Biochemist: Which surface does this nanobody cover on its target, a PAAR domain-containing protein from an unclassified Lysobacter?

The target sequence is: MPKRYIIVVGDTTTAGGQTIEGLPDVRVACTDGGLRAVTCPGHAVTCGQCGRTTVLEGAIYFGNLRVAYDGAALACGHRLVSRKQRLVSVEVAEENTASDTTGPS

The starting nanobody is: EVQLVESGGGLVQAGGSLGLSCSASGLDFILNSMGWYRQAPGKQREFVARIYIFGSTEYADTVKGRFTISRDNAKNTVYLQMNSLKPEDTAVYYCSSIDFRGNEYWGQGTLVTVSS

Co-folded model of the target and the binder:
């Protein structure tokens, strides 16, 4: 299963801009030496082309905690890009992603 | 009900080492950031160390290089290894937890006394 770096505040999008919200009590050490909050679905992002938008996609880390990852979709249609940290990844199962979108009835 | 129970406190000579433990129950431990604070007599409680959900750590400047925080998610336990202890490390040490939604919980504390 592919692993993707998780997203923190100050990461960017495929259209520029940056993530602006995260869980203040869930932080990850970043390559610049700082600690940054982890970004999750529903958190705010300033997209460089679309303005304010929100994170749409996430992957389950454990239990009910979903986290945004490199390549996760925004509500505006652009995607998140990990820049700030290289320590923490999450598994993004292609079958899990497909199952979420099929909506069987 | 959330319970945090510290243990391992005691009397130790300056330059010595001591390990503290905190057992947690009534919470989803893997989804909590865990920490240690301390309070010396007549002083305000101060931050010592924190370990986040994904394992990143944070230390007060006064303990960096001497103290190490760690966690064992299988045992629902957080640890504080204290080396090169000084008399100014004498305090009651409190375990804390905070979940990813911001709810905070505290233990009752364990006394550490460092004699010269």
């Amino acid at each position: 299963m592919p692993k993707r770096y998780i997203i923190v505040v100050g990461d960017t999008t495929t259209a520029g801009g940056q993530t602006i919200e995260g869980l203040p009590d869930v932080r990850v050490a970043c390559t610049d030496g700082g600690l940054r909050a982890v970004t999750c679905p529903g958190h705010a992002v300033t997209c460089g082309q679309c303005g304010r938008t929100t994170v749409l996609e996430g992957a389950i880390y454990f239990g009910n905690l979903r986290v945004a990852y490199d390549g996760a979709a925004l509500a505006c249609g652009h995607r998140l890009v990990s820049r700030k940290q290289r320590l923490v990844s999450v598994e993004v199962a292609e079958e899990n992603t497909a199952s979420d979108t099929t909506g069987p009835s | 009900e959330v319970q945090l129970v510290e243990s391992g406190g005691g009397l130790v000579q300056a330059g010595g080492s001591l390990g503290l433990s905190c057992s947690a129950s009534g919470l989803d431990f893997i989804l909590n950031s865990m920490g240690w604070y301390r309070q010396a007599p007549g002083k305000q409680r101060e931050f010592v160390a924190r370990i986040y959900i994904f394992g990143s750590t944070e230390y007060a400047d006064t303990v960096k290089g001497r103290f190490t925080i760690s966690r064992d998610n299988a045992k629902n336990t957080v640890y504080l290894q204290m080396n090169s202890l000084k008399p100014e490390d004498t305090a009651v040490y409190y375990c804390s937890s905070i979940d990813f939604r911001g709810n905070e919980y505290w233990g009752q504390g364990t006394l550490v006394t460092v004699s010269s």

Structural biologist: It covers a patch of strands and loops, including the target's Leu23, Asp25 to Ala29, Leu35, and Tyr61 to Leu65. All three binding loops, CDR1 to CDR3, take part. Numbering is sequential along each chain rather than following an antibody scheme. The structures and binding effects are all model predictions, so experiments might show something different.

Biochemist: The first trial changes the binder's serine 33 to arginine, in CDR1. The serine hydrogen-bonds to the backbone of target Asp25. Is the variant a weaker or stronger partner?

Structural biologist: Much stronger, the predictions say, and it becomes the current lead. Arg33 forms a salt bridge with Asp25, and that pairing of charges probably drives the gain. Elsewhere, binder Tyr52 picks up target Leu35, while binder Phe54 loses target Val38 and binder Ser56 loses its packing on target Val28 and its hydrogen bond to Ala29.

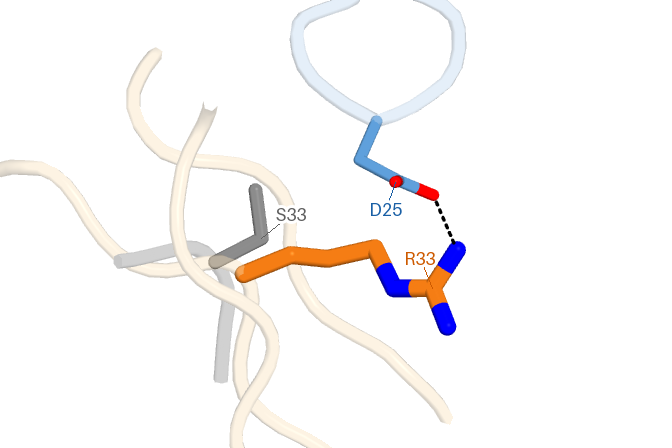
Serine 33 to arginine beside target Asp25, with the old side chain gray, the new one orange and target residues blue. Here and below, any dashes link polar atoms that lie close in one sampled model; the description keeps to bonds found in a majority of the models.

Biochemist: Next come aspartate 28 to serine in CDR1 and aspartate 99 to leucine in CDR3. The former grazes target Phe62 and Gly63, the latter Asp25. Is this predicted to be the better binder?

Structural biologist: No, it is predicted to be far worse, with no reliable placement on the target. Such faint contacts don't explain that, and neither replacement can be blamed individually.

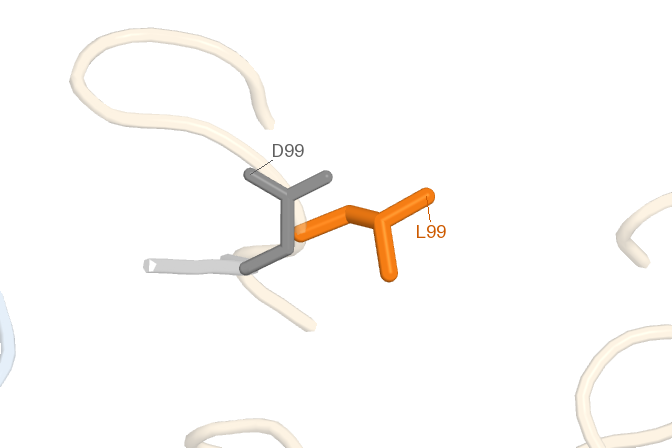
Aspartate 99 to leucine, laid onto the earlier design's pose, with no target residue near enough to draw.

Biochemist: Binder Ile30 rests on target Phe62, and binder Phe100 on target Leu23, Asn64 and Leu65. True or false: isoleucine 30 to leucine with phenylalanine 100 to glutamine would boost affinity.

Structural biologist: False; predicted affinity drops sharply, and the pose becomes uncertain. Polar glutamine may be a poor substitute for a ring against two leucines, though the change at 30 could also contribute.

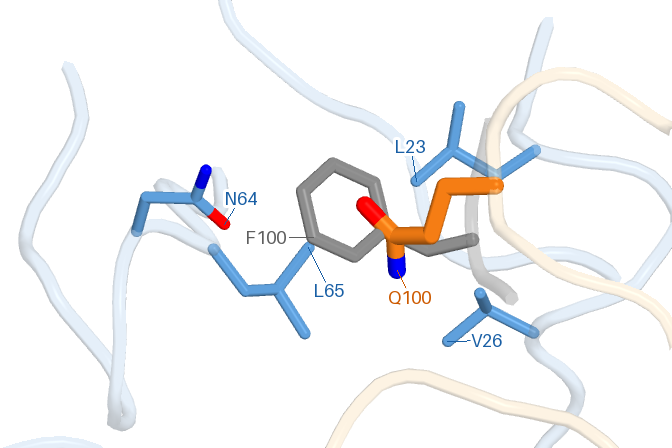
Phenylalanine 100 to glutamine, with target Leu23, Val26, Asn64 and Leu65.

Biochemist: In CDR2, Ser56 now only brushes target Val28, Ala29 and Leu35. Does serine 56 to alanine leave binding unchanged?

Structural biologist: No, predicted binding goes up, making this the current lead. Ala56 lightly touches Ala29 and Leu35. With the serine's hydrogen bond already gone, a methyl group plausibly suits these nonpolar neighbours better.

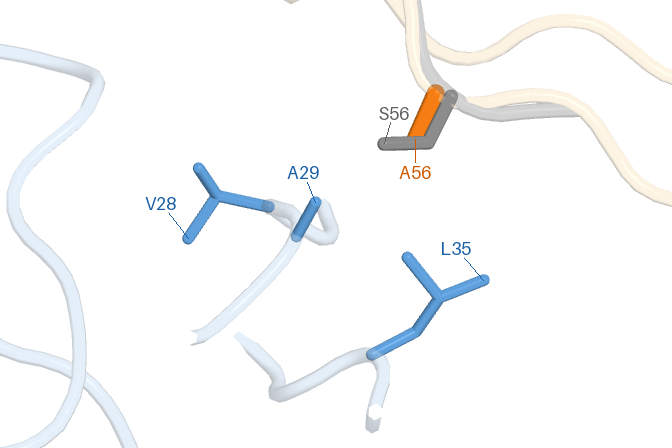
Serine 56 to alanine, with target Val28, Ala29 and Leu35.

Biochemist: Gly102, in CDR3, just reaches target Asp25. Does glycine 102 to leucine make a weaker or stronger partner?

Structural biologist: Far weaker, by prediction. Leu102 has the same marginal contact, so the interface offers little explanation. Perhaps the loop needs glycine's small size or backbone freedom.

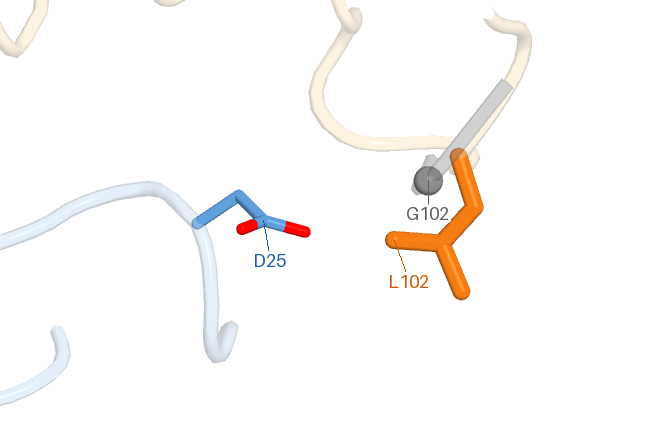
Glycine 102 to leucine, near target Asp25.

Biochemist: Its neighbour Arg101 skims target Asn64. Is arginine 101 to leucine predicted to give a better binder?

Structural biologist: No, it is predicted comparable, and the current lead stays. Leu101 has no lasting target contact, and binder Tyr52 loses target Leu35. Apparently neither that contact nor this arginine contributes much.

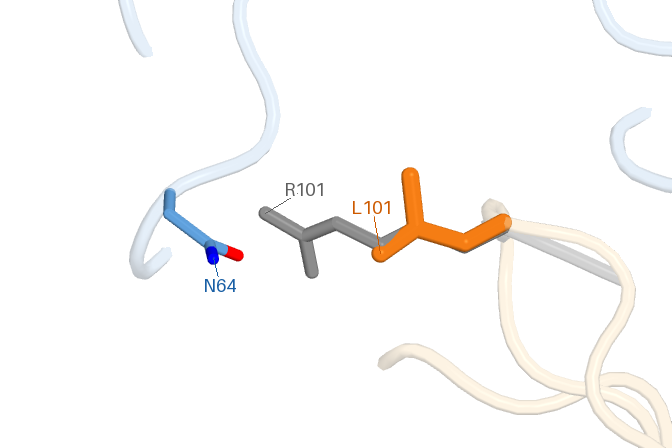
Arginine 101 to leucine, near target Asn64.

Biochemist: In the same loop, Ile98 lies against target Asp25, which Asp99 grazes. True or false: isoleucine 98 to leucine plus aspartate 99 to isoleucine would raise affinity.

Structural biologist: False; computed affinity falls a long way. Leu98 still meets Asp25, Ile99 makes no steady contact, and binder Tyr52 again leaves target Leu35, a loss tolerated before. Both variants that make position 99 hydrophobic fare badly, so the aspartate might support the loop, but each carries a second replacement.

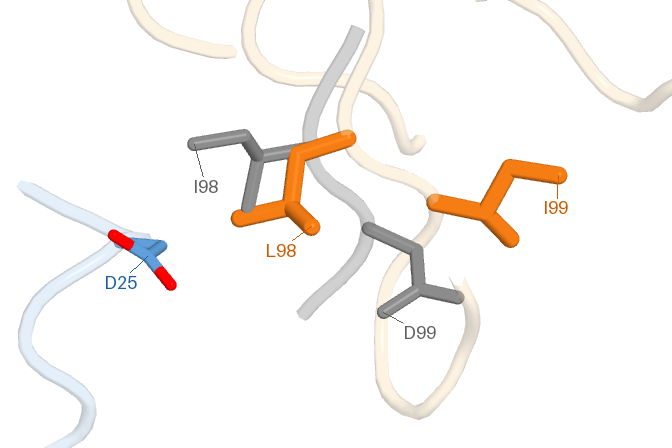
Isoleucine 98 to leucine and aspartate 99 to isoleucine, with target Asp25.

Biochemist: Back to Gly102, at the fringe of target Asp25. Does glycine 102 to aspartate leave binding as it is?

Structural biologist: No, modelled binding goes down steeply, without a dependable pose. Repulsion from Asp25 is possible, but uncharged leucine also does badly, so losing glycine is the simpler explanation.

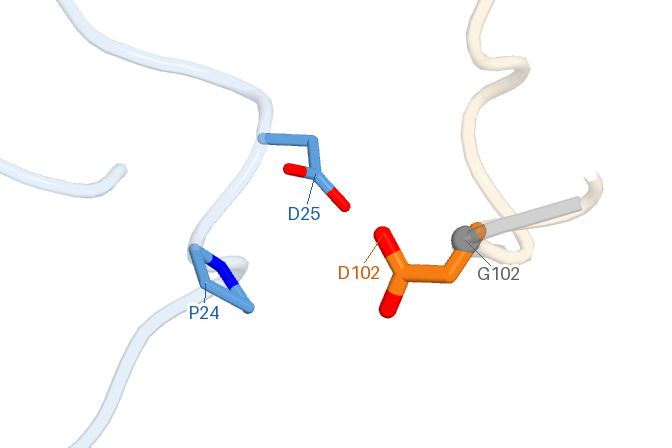
Glycine 102 to aspartate, laid onto the earlier design's pose, with target Pro24 and Asp25.

Biochemist: Now take isoleucine 30 to valine with isoleucine 98 to threonine. These isoleucines sit against target Phe62 and Asp25, respectively. Weaker or stronger?

Structural biologist: Stronger, it appears from the model, and both pass into the current lead. Val30 and Thr98 keep those partners, and binder Arg33 now packs against Asp25 as well as pairing with its charge. Both new residues are smaller but still branch next to the backbone. Threonine may better suit an acidic neighbour and leave the arginine room, although the credit can't be divided.

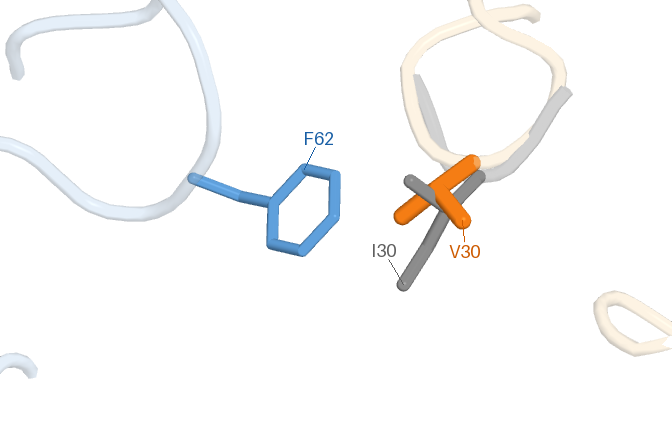
Isoleucine 30 to valine, against target Phe62.

Biochemist: Leu31, in CDR1, contacts target Phe62 and Leu65, while binder Thr98 contacts Asp25. Is leucine 31 to phenylalanine with threonine 98 to leucine predicted to bind better?

Structural biologist: No, predicted much worse, and the model can't settle on a pose. Both replacements add bulk, so crowding at either site is conceivable.

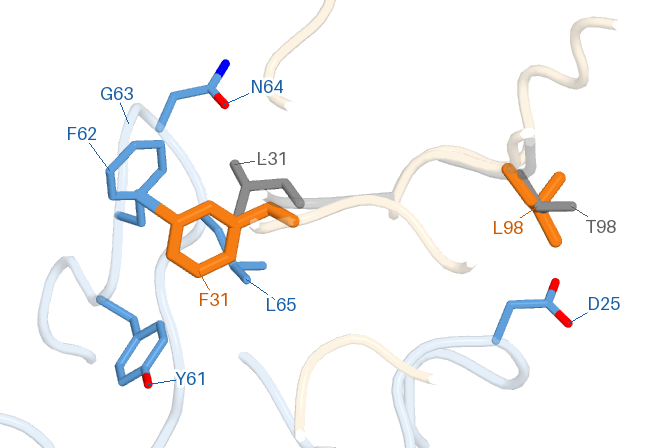
Leucine 31 to phenylalanine and threonine 98 to leucine, with target Asp25 and Tyr61 to Leu65.

Biochemist: Binder Arg33 has both packing and a salt bridge with target Asp25. True or false: arginine 33 to valine would increase affinity.

Structural biologist: False; expected affinity plunges, and no trustworthy pose remains. Valine has neither the reach nor the charge for that bridge, which is the likely reason.

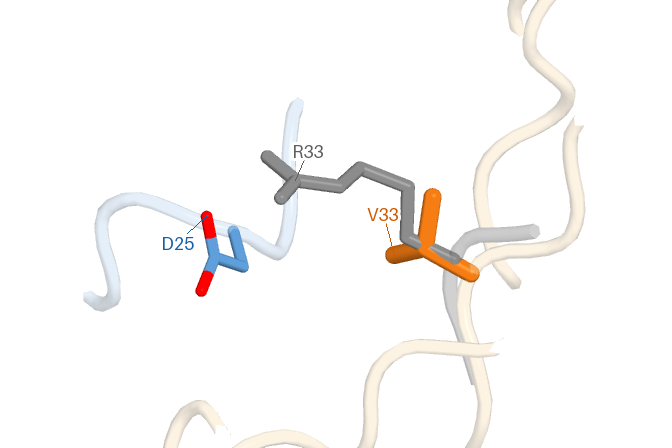
Arginine 33 to valine, beside target Asp25.

Biochemist: Tyr52, in CDR2, leans on target Asp25 and Arg27. Does tyrosine 52 to phenylalanine leave binding unchanged?

Structural biologist: No, predicted binding goes down, so the tyrosine stays. Phe52 keeps both contacts and even adds target Leu35, so lost packing doesn't explain it. The hydroxyl may suit those charged surroundings, though no specific hydrogen bond is evident.

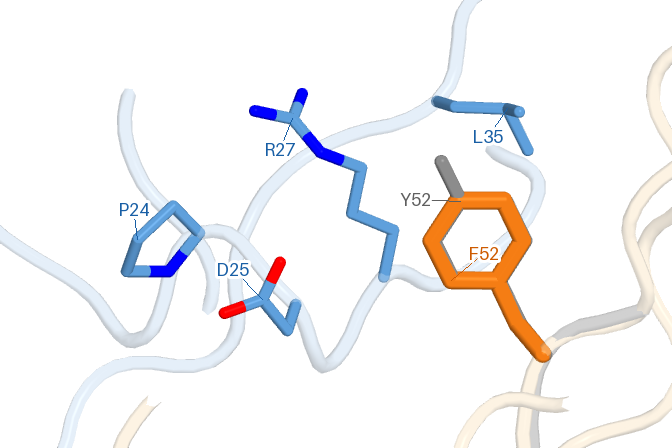
Tyrosine 52 to phenylalanine, with target Pro24, Asp25, Arg27 and Leu35.

Biochemist: What about arginine 33 to isoleucine, again at the salt bridge with target Asp25? A weaker or stronger partner?

Structural biologist: Far weaker in the predictions, with no convincing pose. Isoleucine is larger than valine but equally uncharged, suggesting that hydrophobic bulk cannot replace the charge pair.

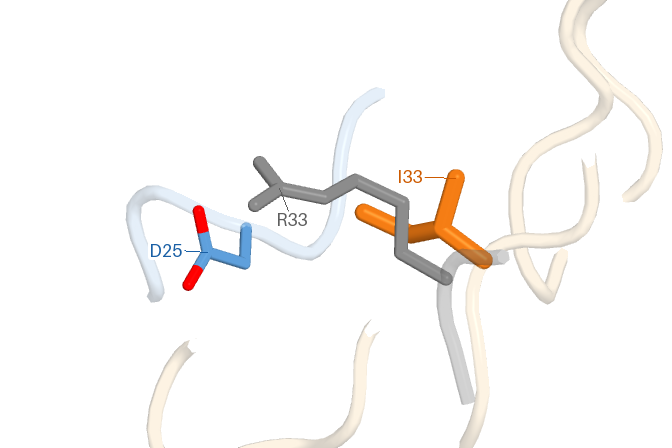
Arginine 33 to isoleucine, beside target Asp25.

Biochemist: And tyrosine 52 to asparagine, where the ring meets target Asp25 and Arg27? Is that predicted to be the better binder?

Structural biologist: No, predicted far worse, and its placement is unresolved. Asparagine is polar but short. Since phenylalanine costs less, the ring probably provides the main support, with the hydroxyl adding to it.

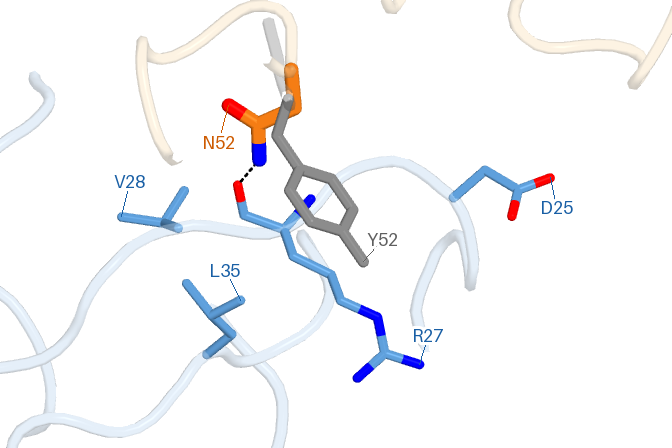
Tyrosine 52 to asparagine, with target Asp25, Arg27, Val28 and Leu35.

Biochemist: Phe54, in CDR2, nestles among target Ile6, Val28, Tyr61 and Val88, while binder Phe100 covers target Leu23, Asn64 and Leu65. True or false: phenylalanine 54 to leucine with phenylalanine 100 to methionine would boost affinity.

Structural biologist: False; modelled affinity is much lower, and the pose is in doubt. Both residues remain hydrophobic but lose their broad, flat rings. This pair alone can't show which loss matters.

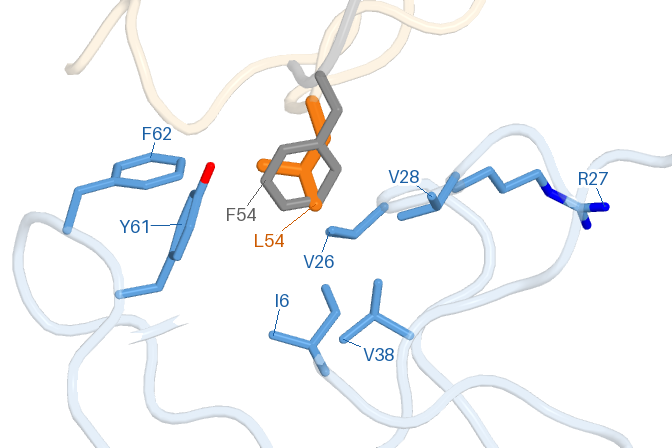
Phenylalanine 54 to leucine, with target residues including Ile6, Val28, Val38 and Tyr61.

Biochemist: Take leucine 31 to phenylalanine by itself, where the leucine touches target Phe62 and Leu65. Is binding unchanged?

Structural biologist: No, computed binding drops heavily. Phe31 retains Phe62 but trades Leu65 for Tyr61, and binder Val30 loses Phe62. The ring seems to disturb the fit, and it is costly even without the change at 98.

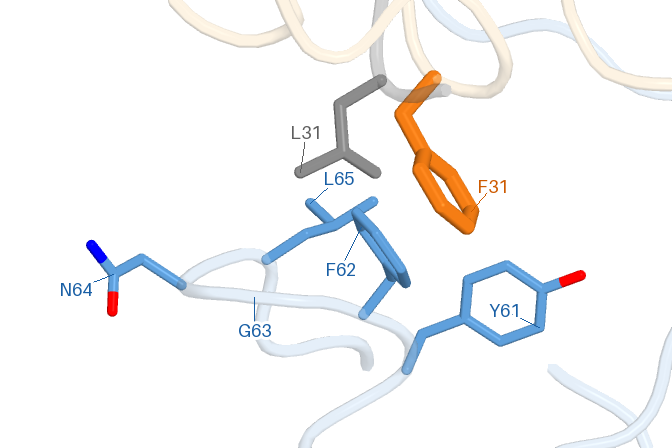
Leucine 31 to phenylalanine, with target Tyr61 to Leu65.

Biochemist: And phenylalanine 54 to leucine alone, amid target Ile6, Val28, Tyr61 and Val88? Weaker or stronger?

Structural biologist: Much weaker, the model suggests, again without a credible pose. Leucine presumably can't span that hydrophobic cluster. Because this replacement suffices for a large loss, the earlier pair says little about methionine at 100.

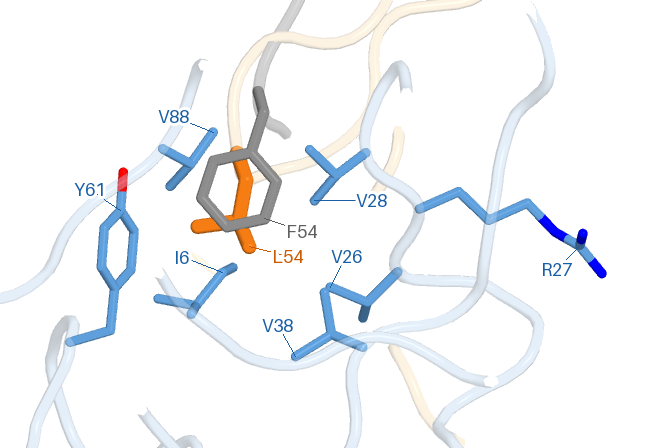
Phenylalanine 54 to leucine, with target residues including Ile6, Val28, Tyr61 and Val88.

Biochemist: Is leucine 31 to tryptophan, at that contact with target Phe62 and Leu65, predicted to make a better binder?

Structural biologist: No, predicted far worse. Like phenylalanine, Trp31 meets Tyr61 and Phe62 but misses Leu65, and here binder Phe100 loses target Asn64. Both rings appear too bulky for the space leucine fills.

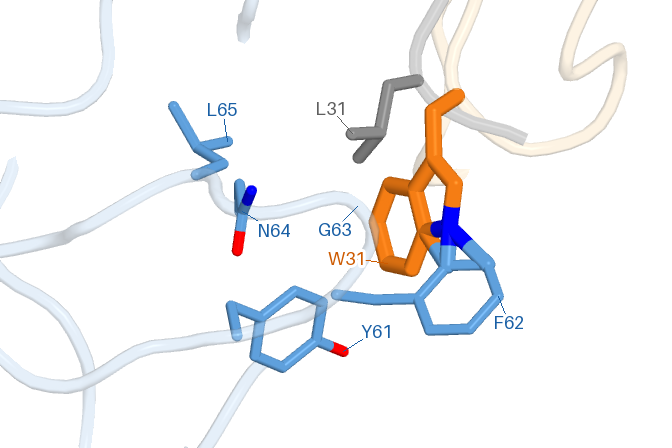
Leucine 31 to tryptophan, with target Tyr61 to Leu65.

Biochemist: Which design comes out best overall?

Structural biologist: The one combining serine 33 to arginine, serine 56 to alanine, isoleucine 30 to valine and isoleucine 98 to threonine. It is predicted to bind far better than the start, with a confidently modelled interface.

Its sequence is: EVQLVESGGGLVQAGGSLGLSCSASGLDFVLNRMGWYRQAPGKQREFVARIYIFGATEYADTVKGRFTISRDNAKNTVYLQMNSLKPEDTAVYYCSSTDFRGNEYWGQGTLVTVSS

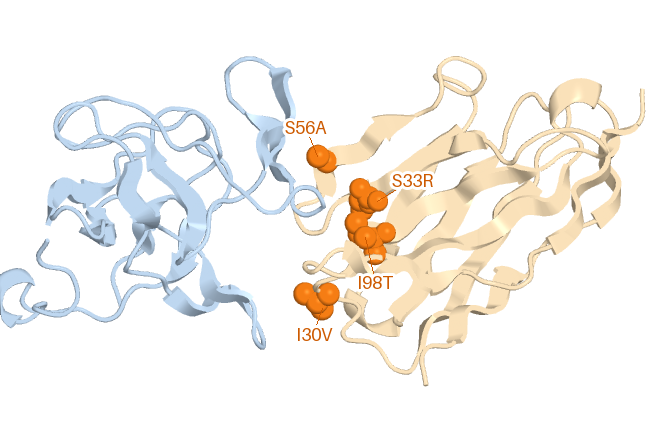
The whole final complex, with the target pale blue, the binder pale orange and side chains that differ from the start as orange spheres.

Biochemist: So what does this target want from a binder?

Structural biologist: The predictions favor a long, positive side chain at binder position 33 to pair with target Asp25, and tyrosine at 52 against Asp25 and Arg27. They favor phenylalanine at 54 for the cluster of Ile6, Val28, Tyr61 and Val88, and leucine at 31 to span Phe62 and Leu65. Phenylalanine at 100, over Leu23, Asn64 and Leu65, looks worth keeping, though it is never changed alone.

Around that core they favor small binder residues: alanine at 56 by target Leu35 and, judged only as a pair, valine at 30 on Phe62 and threonine at 98 on Asp25. Binder Ile53 and Glu58 also contact the target but go untested.

They disfavor aliphatic residues at 33, aromatic rings at 31, losing the ring at 52 or 54, and replacing Gly102 despite its slight contact. Less certainly, they argue against a hydrophobic residue in place of Asp99.